# Reading a nanobody interface on a RelE/ParE family toxin

The target was a bacterial toxin of the RelE/ParE family, from a type II toxin-antitoxin system.

Target sequence: MKREVVLSPAATRQFRALRAYDQGLLREAMKTQLQDDDAMQENRNRFRLRRPSEFADFELRARDLRVFYRVAQDQVQVALIGRKRGNALIVEGRRFVL

Starting nanobody (VHH) sequence: EVQLVESGGGLVQPGGSLTLSCAASGFTLGSGYVAWYRQAPGKKRELVAGIWGGNFTLYMDSVKGRFTISRDNAKNSVYLQMNSLRAEDTAVYYCATDYSTGGRYTFGGEFLWGQGTLVTVSS

A model of the two together, with the target as the first chain:
């Protein structure tokens, strides 16, 4: 029933580039929203992406932090982690345009 | 036996163009994530662009519109087209991928890195 949350190598680097406070915030959000709850059910913090993508189907929001993920049978697979800034995403300390 | 090999680096004048190639051998890139990083002397390696599958791309703000990442699965390769080059683009460019060993899907592994190709933008 509960799914393991696993980070891709890319997402791991992106997570490690966050400040410690944000790492703690995001770790708690992933535990409560993705591991301990139905990661495929939309709510205030989980949204289905409008545009199908080869990397992710859903987005988790924790304050300005964003986690892009998909769900396999027994795993929540995190592909990208960043911080929303306007129309851009801060990834590994740099501003990126999606 | 499993490796990524970058090529296409060189010396180019400001405003010029280069195409970097990242070829995989010993495994198939498929639709997996491939990224280009760069590292200038005395600086940390930084993410420049990434691609998932054939249609989802991510660009560092300062290269958007100048650089284009693309994938050609028939050649088991990813490319970085670099246009309107500037001196600050001078760096060793590396490609990296979310490679999983043993034929089994896994997350949480390490990037597989190429050895790099030098790009020098100078008059």
């Amino acid at each position: 029933m509960k799914r393991e949350v696993v980070l891709s190598p890319a997402a791991t680097r992106q997570f490690r580039a966050l400040r410690a406070y944000d790492q703690g915030l995001l770790r708690e959000a992933m535990k409560t929203q993705l591991q301990d709850d139905d990661a495929m059910q939309e709510n205030r913090n989980r949204f289905r992406l409008r545009r199908p993508s080869e990397f992710a189907d859903f987005e988790l929001r924790a304050r300005d932090l964003r986690v892009f993920y998909r769900v396999a049978q027994d795993q929540v697979q995190v592909a990208l982690i960043g911080r929303k800034r306007g129309n851009a995403l801060i990834v590994e300390g740099r501003r990126f345009v999606l | 036996e499993v490796q990524l090999v970058e090529s296409g680096g060189g010396l180019v004048q400001p405003g010029g163009s280069l195409t970097l190639s990242c070829a995989a051998s010993g495994f198939t890139l498929g639709s997996g994530y491939v990224a280009w990083y760069r590292q200038a002397p005395g600086k940390k390696r930084e993410l420049v662009a990434g691609i998932w599958g054939g249609n989802f791309t991510l660009y560092m703000d300062s290269v958007k519109g100048r650089f284009t990442i693309s994938r050609d699965n028939a050649k088991n390769s990813v490319y970085l087209q670099m246009n309107s080059l500037r001196a600050e683009d001078t760096a060793v460019y590396y490609c990296a991928t979310d490679y999983s060993t043993g034929g089994r899907y896994t997350f949480g592994g390490e990037f597989l890195w190429g050895q790099g190709t030098l790009v020098t933008v100078s008059s």

Residues are numbered sequentially along each chain, not by an antibody scheme. The site on the target spanned a helix bearing Pro9, Ala10 and Arg13, a hydrophobic patch around Phe55 and Leu80, and the C-terminal stretch from Val91 to Leu98.

All structures and outcomes here were predicted by computation, not measured. Each variant was made from the best design so far, called the working design.

## 1. G54T and L58Y

Both changes fell in the binder's CDR2 loop, where Gly54 grazed target Glu54 and Leu58 lay against target Phe96 and Leu98. Compared with the starting design, the variant ranked lower for predicted binding and was dropped.

The binder shifted: Tyr58 met target Leu80 instead, Thr54 had no lasting contact, and Tyr105 left target Gln77. The bulkier tyrosine may have fitted poorly in leucine's place, though either change could have been responsible.

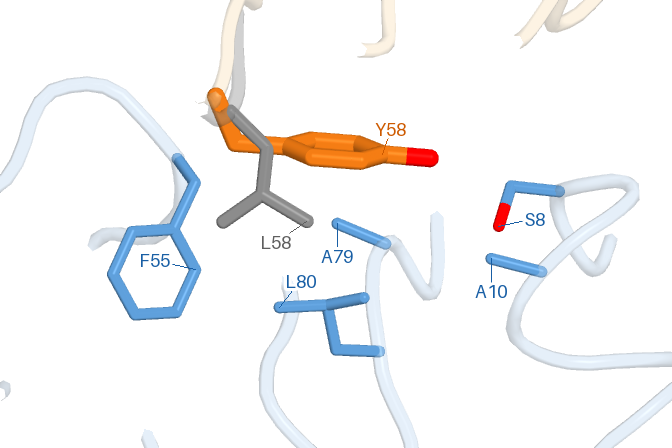
L58Y near target Phe55, Ala79 and Leu80, with the old binder overlaid on the new pose, the old side chain gray, the new one orange and target residues blue. Here and below, any dashes link polar atoms that lie close in one sampled model; a bond that most other predictions lack is treated as absent in the text.

## 2. W52N and G108M

Binder Trp52 in CDR2 rested on target Phe55 and Leu80, while Gly108 in CDR3 brushed target Thr12. For predicted binding, the pair was strongly detrimental.

The variant could not be placed reliably on the target. Replacing a broad indole ring with a small polar amide plausibly uncovered the hydrophobic patch, although Met108 may have contributed.

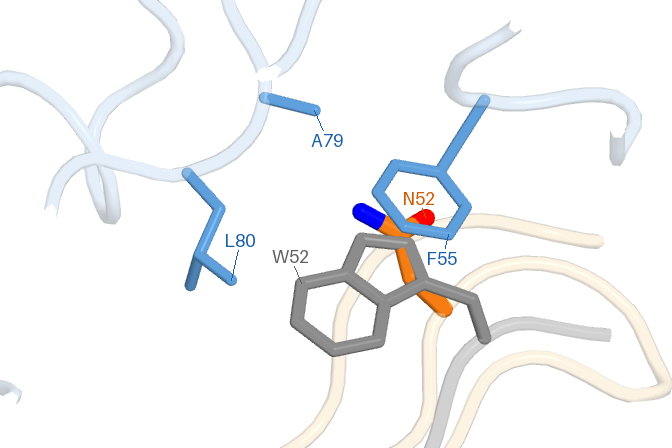
W52N beside target Phe55, Ala79 and Leu80.

## 3. L58I and G108S

This variant altered binder Leu58, which touched target Phe96 and Leu98, and binder Gly108, at the edge of target Thr12. I'd call the pair a predicted loser for binding.

No dependable pose emerged. Isoleucine branches closer to the backbone than leucine, and serine is less flexible than glycine, so either might have disturbed the fit.

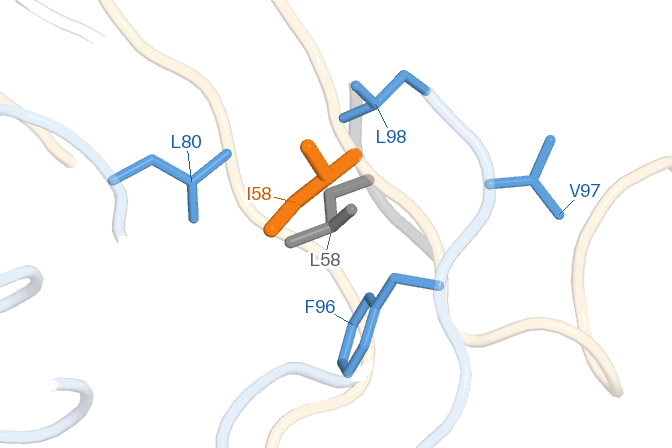
L58I beside target Leu80, Phe96 and Leu98.

## 4. T106N

Binder Thr106 in CDR3 had no persistent contact with the target. When T106N was introduced, predicted binding weakened, and the starting design stayed in place.

The pose was uncertain, and the contacts offered no explanation.

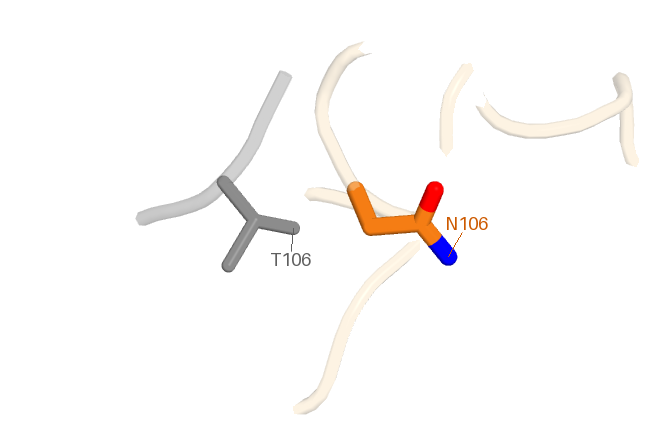
T106N, with no target residue near enough to draw.

## 5. G54H and T106N

Here a change at binder Gly54, which skimmed target Glu54, accompanied the same change at the noncontacting Thr106. Placed in the working design, the pair shifted predicted binding favorably, and both changes were carried forward.

His54 made no steady contact and Asn106 just reached target Pro9. Binder Tyr105 left target Gln77, and binder Phe107 left target Leu7. Since T106N alone had ranked lower, His54 apparently made the difference in this combination, but the contacts did not show how.

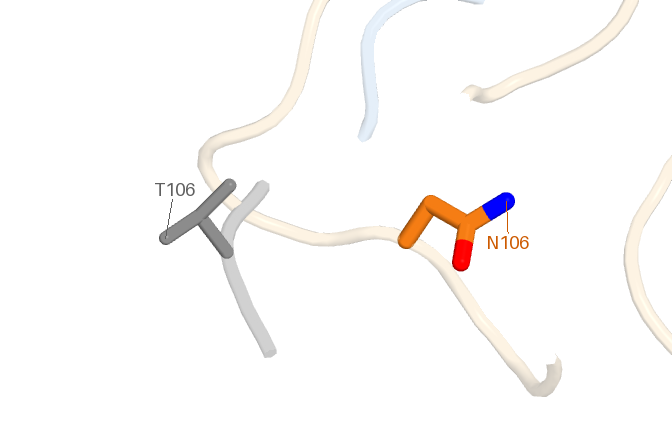
T106N, with the old binder overlaid on the new pose and no target residue within drawing range.

## 6. F107N and F111V

In the binder's CDR3, Phe107 lay on target Val6 and Gln77, and Phe111 covered target Pro9, Ala10 and Arg13. Set against the new working design, this variant ranked lower for computed binding.

Asn107 found no stable partner, and Val111 only grazed target Pro9 and Arg13. Binder Tyr37 stopped packing against target Glu92, although binder Arg104 gained a salt bridge to target Glu4 and binder Tyr105 reached target Val6 and Ser8. Those gains seemingly could not replace two aromatic rings.

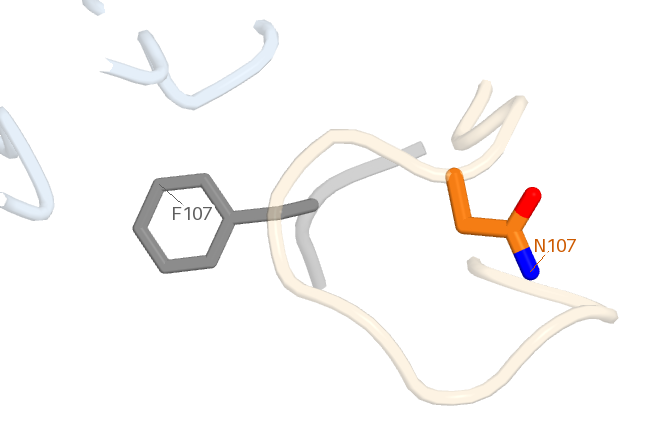
F107N, with the old binder superimposed on the new pose and no target residue close enough to show.

## 7. Y33P and F56N

Binder Tyr33 in CDR1 touched target Ala10, and Phe56 in CDR2 leaned on target Phe55. For modelled binding, these changes were highly detrimental.

The complex had no trustworthy pose. Proline restricts the backbone and asparagine cannot reproduce packing between two rings, so either could have done the damage.

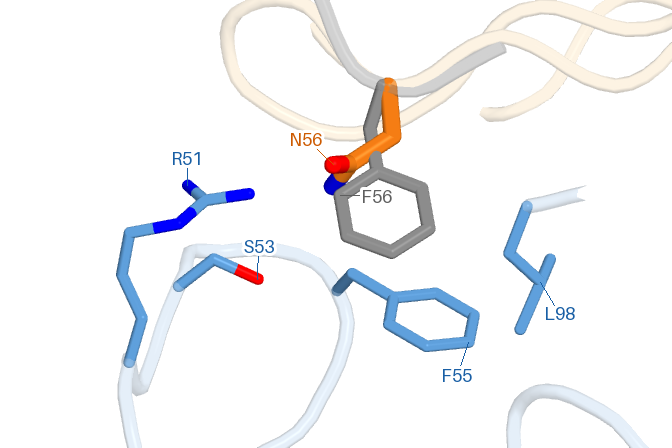
F56N, overlaid on the earlier design's pose, near target Arg51, Phe55 and Leu98.

## 8. L58F and F111E

Binder Leu58 sat against target Phe96 and Leu98, and binder Phe111 against the target helix. I'd call this pair a heavy loser for predicted binding.

Its placement was unresolved. Glutamate might seem a natural partner for target Arg13, but it probably suited the nonpolar Pro9 and Ala10 poorly. Its effect could not be separated from that of Phe58.

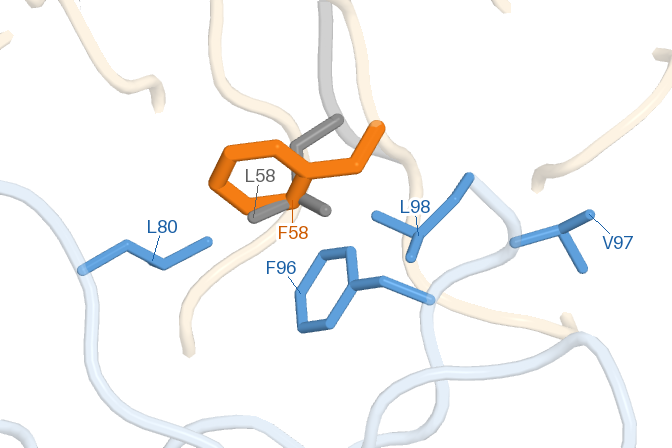
L58F beside target Leu80, Phe96 and Leu98.

## 9. G53Y and Y105Q

Binder Gly53 in CDR2 lightly touched target Glu54. Tyr105 in CDR3 lay against target Phe55 and Ala79 and hydrogen-bonded to the Phe55 backbone. With both changes introduced, computed binding weakened.

Tyr53 settled against target Glu54, but Gln105 held no contact, and binder Asp98 lost its hydrogen bond to the backbone of target Ala10. The losses likely outweighed the added packing.

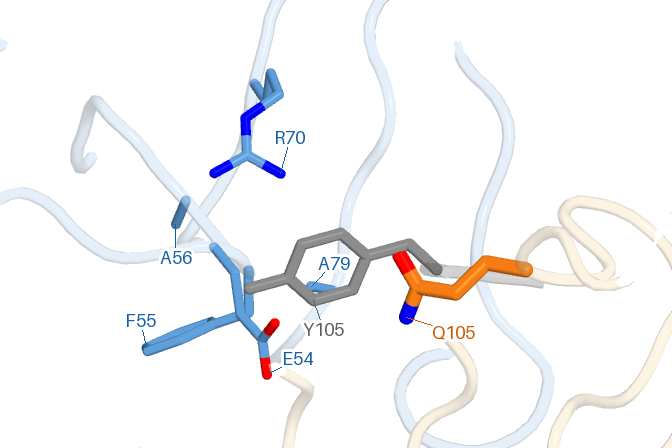
Y105Q near target Phe55, Arg70 and Ala79.

## 10. L58V and R104Q

Binder Leu58 contacted target Phe96 and Leu98, while Arg104 in CDR3 sat near another positive charge, target Arg70. In the working design, the two changes moved predicted binding unfavorably.

Val58 kept leucine's partners, Gln104 had no regular contact, and binder Phe56 came off target Phe55. Any relief from charge repulsion was apparently insufficient, perhaps because the shorter valine supported nearby packing less well.

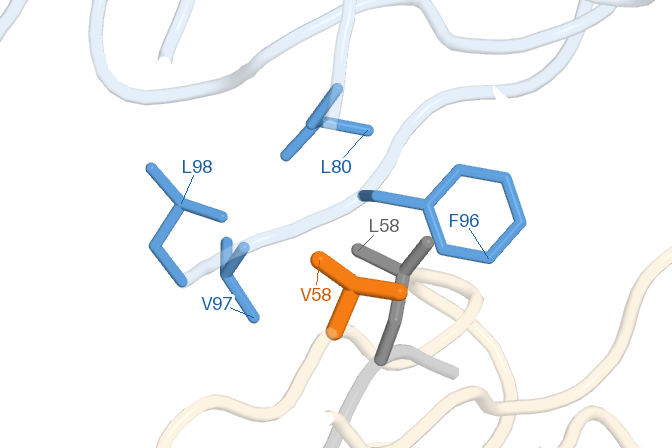
L58V beside target Leu80, Phe96 and Leu98.

## 11. Y105W and F111V

Binder Tyr105 engaged target Phe55 and Ala79, and binder Phe111 spanned target Pro9, Ala10 and Arg13. Benchmarked against the working design, the variant ranked far lower for predicted binding.

No reliable arrangement was found. Tryptophan lacks tyrosine's hydroxyl and valine has little of phenylalanine's reach, so both CDR3 contacts may have suffered.

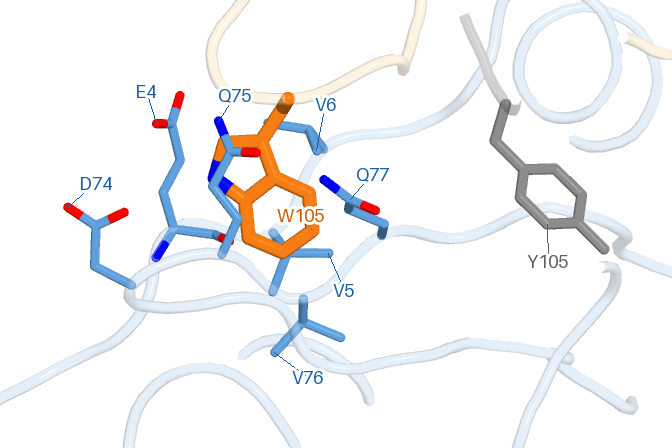
Y105W, overlaid on the earlier design's pose, near target Glu4, Val6 and Gln77.

## 12. F56M and F111W

Two binder phenylalanines were replaced: Phe56, next to target Phe55, and Phe111, on the target helix. The combination was severely detrimental to expected binding.

The model could not settle on a pose. Both replacements were hydrophobic, which suggested that shape also mattered at one or both positions.

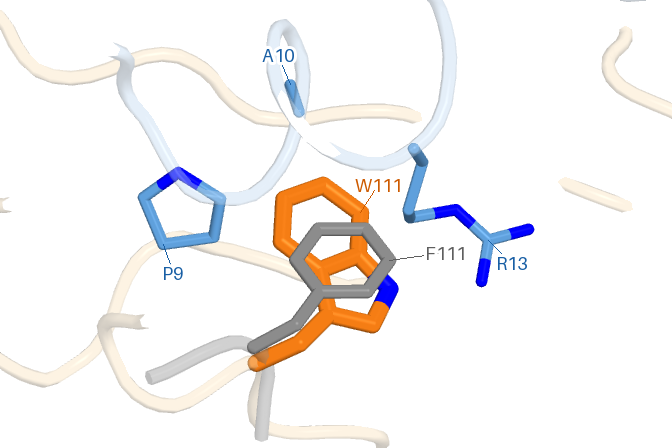
F111W beside target Pro9, Ala10 and Arg13.

## 13. L58F and Y59F

Binder Leu58 pressed on target Phe96 and Leu98, while its CDR2 neighbor Tyr59 only skimmed target Arg95, Phe96 and Val97. I'd judge this variant a loser for predicted binding, by a wide margin.

Phe58 kept target Phe96 but lost Leu98, and Phe59 just brushed target Arg95. Binder Leu47 replaced Tyr37 against target Glu92, and binder Asp61 lost its salt bridge to target Arg95. A rigid ring at position 58 may have unsettled this edge, though the missing hydroxyl at 59 could also have mattered.

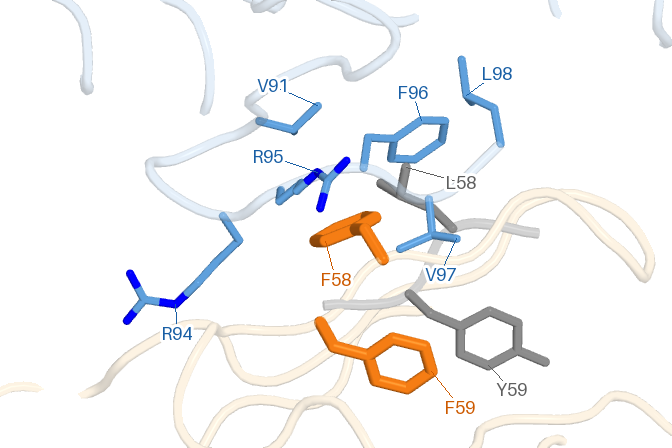
L58F and Y59F along target Arg95, Phe96, Val97 and Leu98.

## 14. W52L

Binder Trp52 bridged target Phe55 and Leu80. When W52L was introduced alone, modelled binding weakened.

Leu52 retained only target Phe55. Binder Phe56 picked up target Leu80, while binder Leu47 and Phe107 reached target Val91 and Leu7, respectively. These adjustments apparently did not make up for tryptophan's broad surface, an inference consistent with the earlier W52N variant.

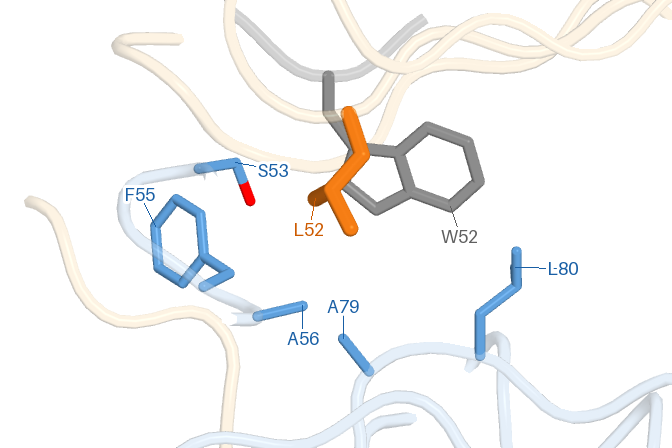
W52L near target Phe55, Ala79 and Leu80.

## 15. S100T and E110F

In the binder's CDR3, Ser100 had no steady target contact and Glu110 grazed target Pro9. Added to the working design, the pair shifted computed binding favorably, and both changes were kept.

The contacts did not explain this: Thr100 remained unengaged and Phe110 still only grazed Pro9. An effect on the loop's shape or charge was possible, but neither change could be credited alone.

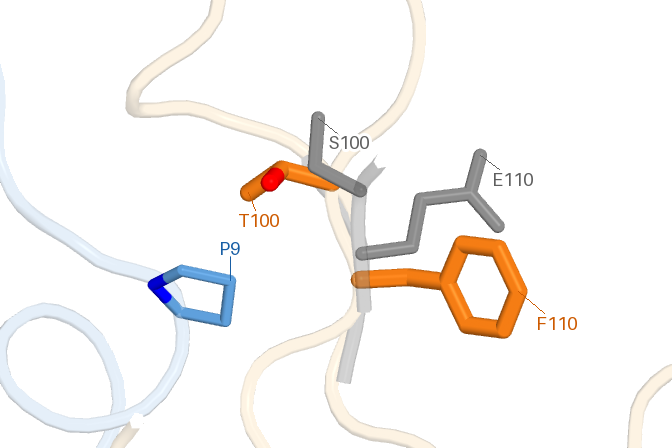
E110F and S100T, shown with target Pro9.

## 16. F110L and F111V

Binder Phe110 lay at the fringe of target Pro9, while binder Phe111 covered target Pro9, Ala10 and Arg13. Against the updated working design, the variant ranked far lower for predicted binding.

Leu110 stayed marginal, and Val111 kept only Pro9. The pose moved, taking binder Phe56 from target Phe55 and Leu98 to Ala56. Binder Trp52 gained target Ala79, and binder Tyr37 lost its packing with target Glu92. Reduced coverage of the helix was a plausible cause, though F111V was not isolated.

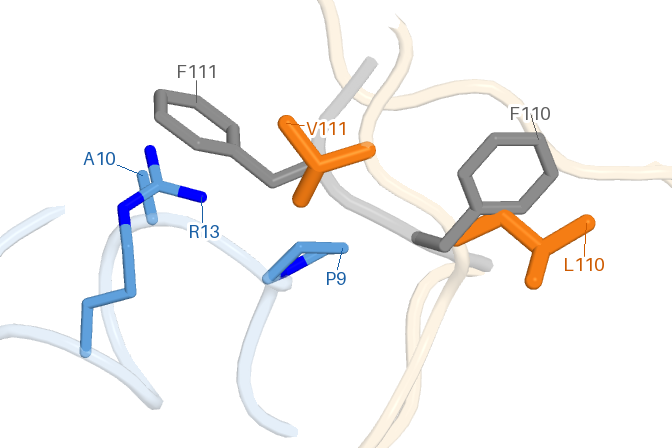
F111V and F110L beside target Pro9, Ala10 and Arg13.

## 17. L58W and F111I

This variant enlarged binder Leu58, which met target Phe96 and Leu98, and shrank binder Phe111 on the target helix. For predicted binding, the pair was very detrimental.

With no credible pose, crowding at position 58 and lost coverage at 111 remained conjectures.

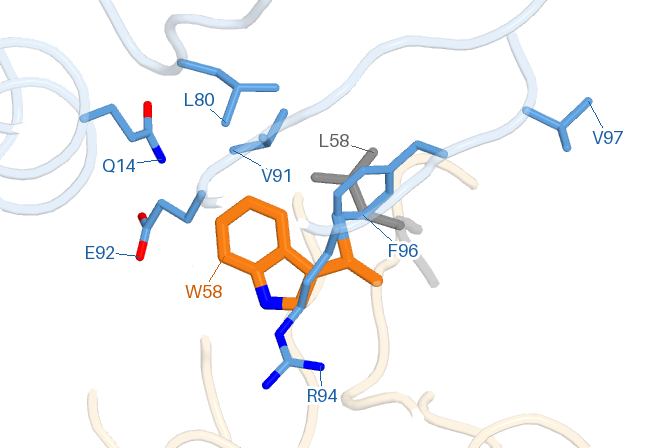
L58W with target residues including Leu80, Val91 and Phe96.

## 18. Y33W and F56M

Binder Tyr33 rested on target Ala10, and binder Phe56 on target Phe55 and Leu98. I'd call the combination a major loser for computed binding.

Trp33 kept Ala10, but Met56 lost both partners and merely brushed target Arg51, while binder Trp52 gained target Ala79. The contacts pointed toward the missing ring at position 56 without clearing Trp33.

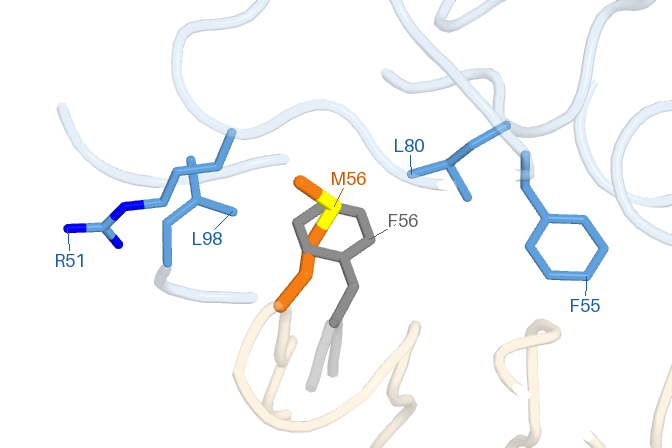
F56M near target Arg51, Phe55 and Leu98.

## 19. Y59K

In this working design, the backbone of binder Tyr59 hydrogen-bonded to the backbone of target Val97. When Y59K was introduced, predicted binding improved, and the change was retained.

Lys59 preserved that bond, which needs no particular side chain. Binder Met60 gained packing against target Arg94, and binder Tyr105 replaced Phe107 on target Val6. The benefit may therefore have come indirectly, through adjustments elsewhere.

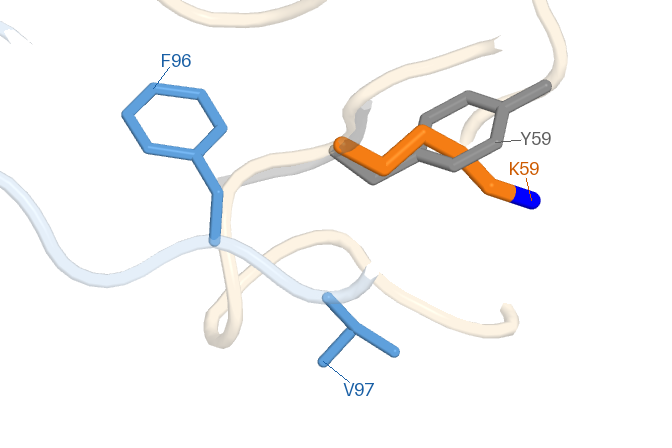
Y59K beside target Phe96 and Val97.

## The best design and what the target wants

The best design carried G54H, Y59K, S100T, T106N and E110F, and ranked far above the start for predicted binding, with a confidently modelled interface.

Final sequence: EVQLVESGGGLVQPGGSLTLSCAASGFTLGSGYVAWYRQAPGKKRELVAGIWGHNFTLKMDSVKGRFTISRDNAKNSVYLQMNSLRAEDTAVYYCATDYTTGGRYNFGGFFLWGQGTLVTVSS

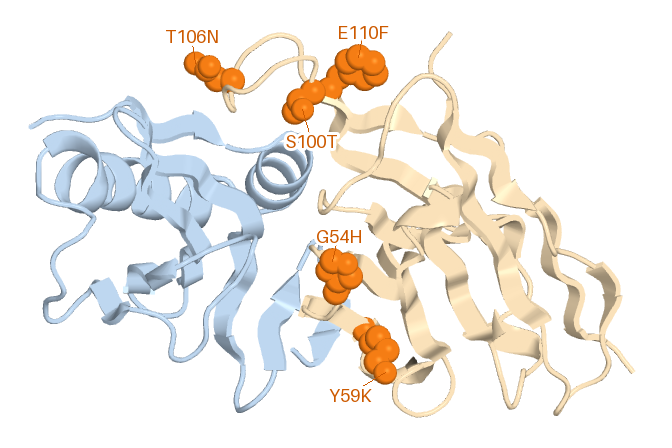
The whole final complex, with the target pale blue, the binder pale orange and side chains that differ from the start as orange spheres.

The predictions favored a hydrophobic CDR2 face against target Phe55, Leu80, Phe96 and Leu98: a broad tryptophan at binder position 52, an aromatic ring at 56 and leucine at 58. On the target helix, they favored phenylalanine at binder position 111. Every variant that altered one of these ranked lower, although only Trp52 was changed alone.

Polar contacts surrounded this core in the final model. Binder Glu46 and Asp61 formed salt bridges with target Arg94 and Arg95, respectively, and binder Arg104 paired with target Asp74. Binder Tyr37 hydrogen-bonded to target Arg13 and Glu92, binder Asp98 to the backbone of target Ala10, and the backbone of binder Lys59 to that of target Val97. Most of these positions were never varied, so their importance was inferred from structure alone.

The predictions disfavored variants that shrank, enlarged or added polarity to the core side chains, even when the swaps looked conservative. They favored keeping that core intact and varying positions with little side-chain contact, checking each combination because peripheral changes could also cost predicted binding.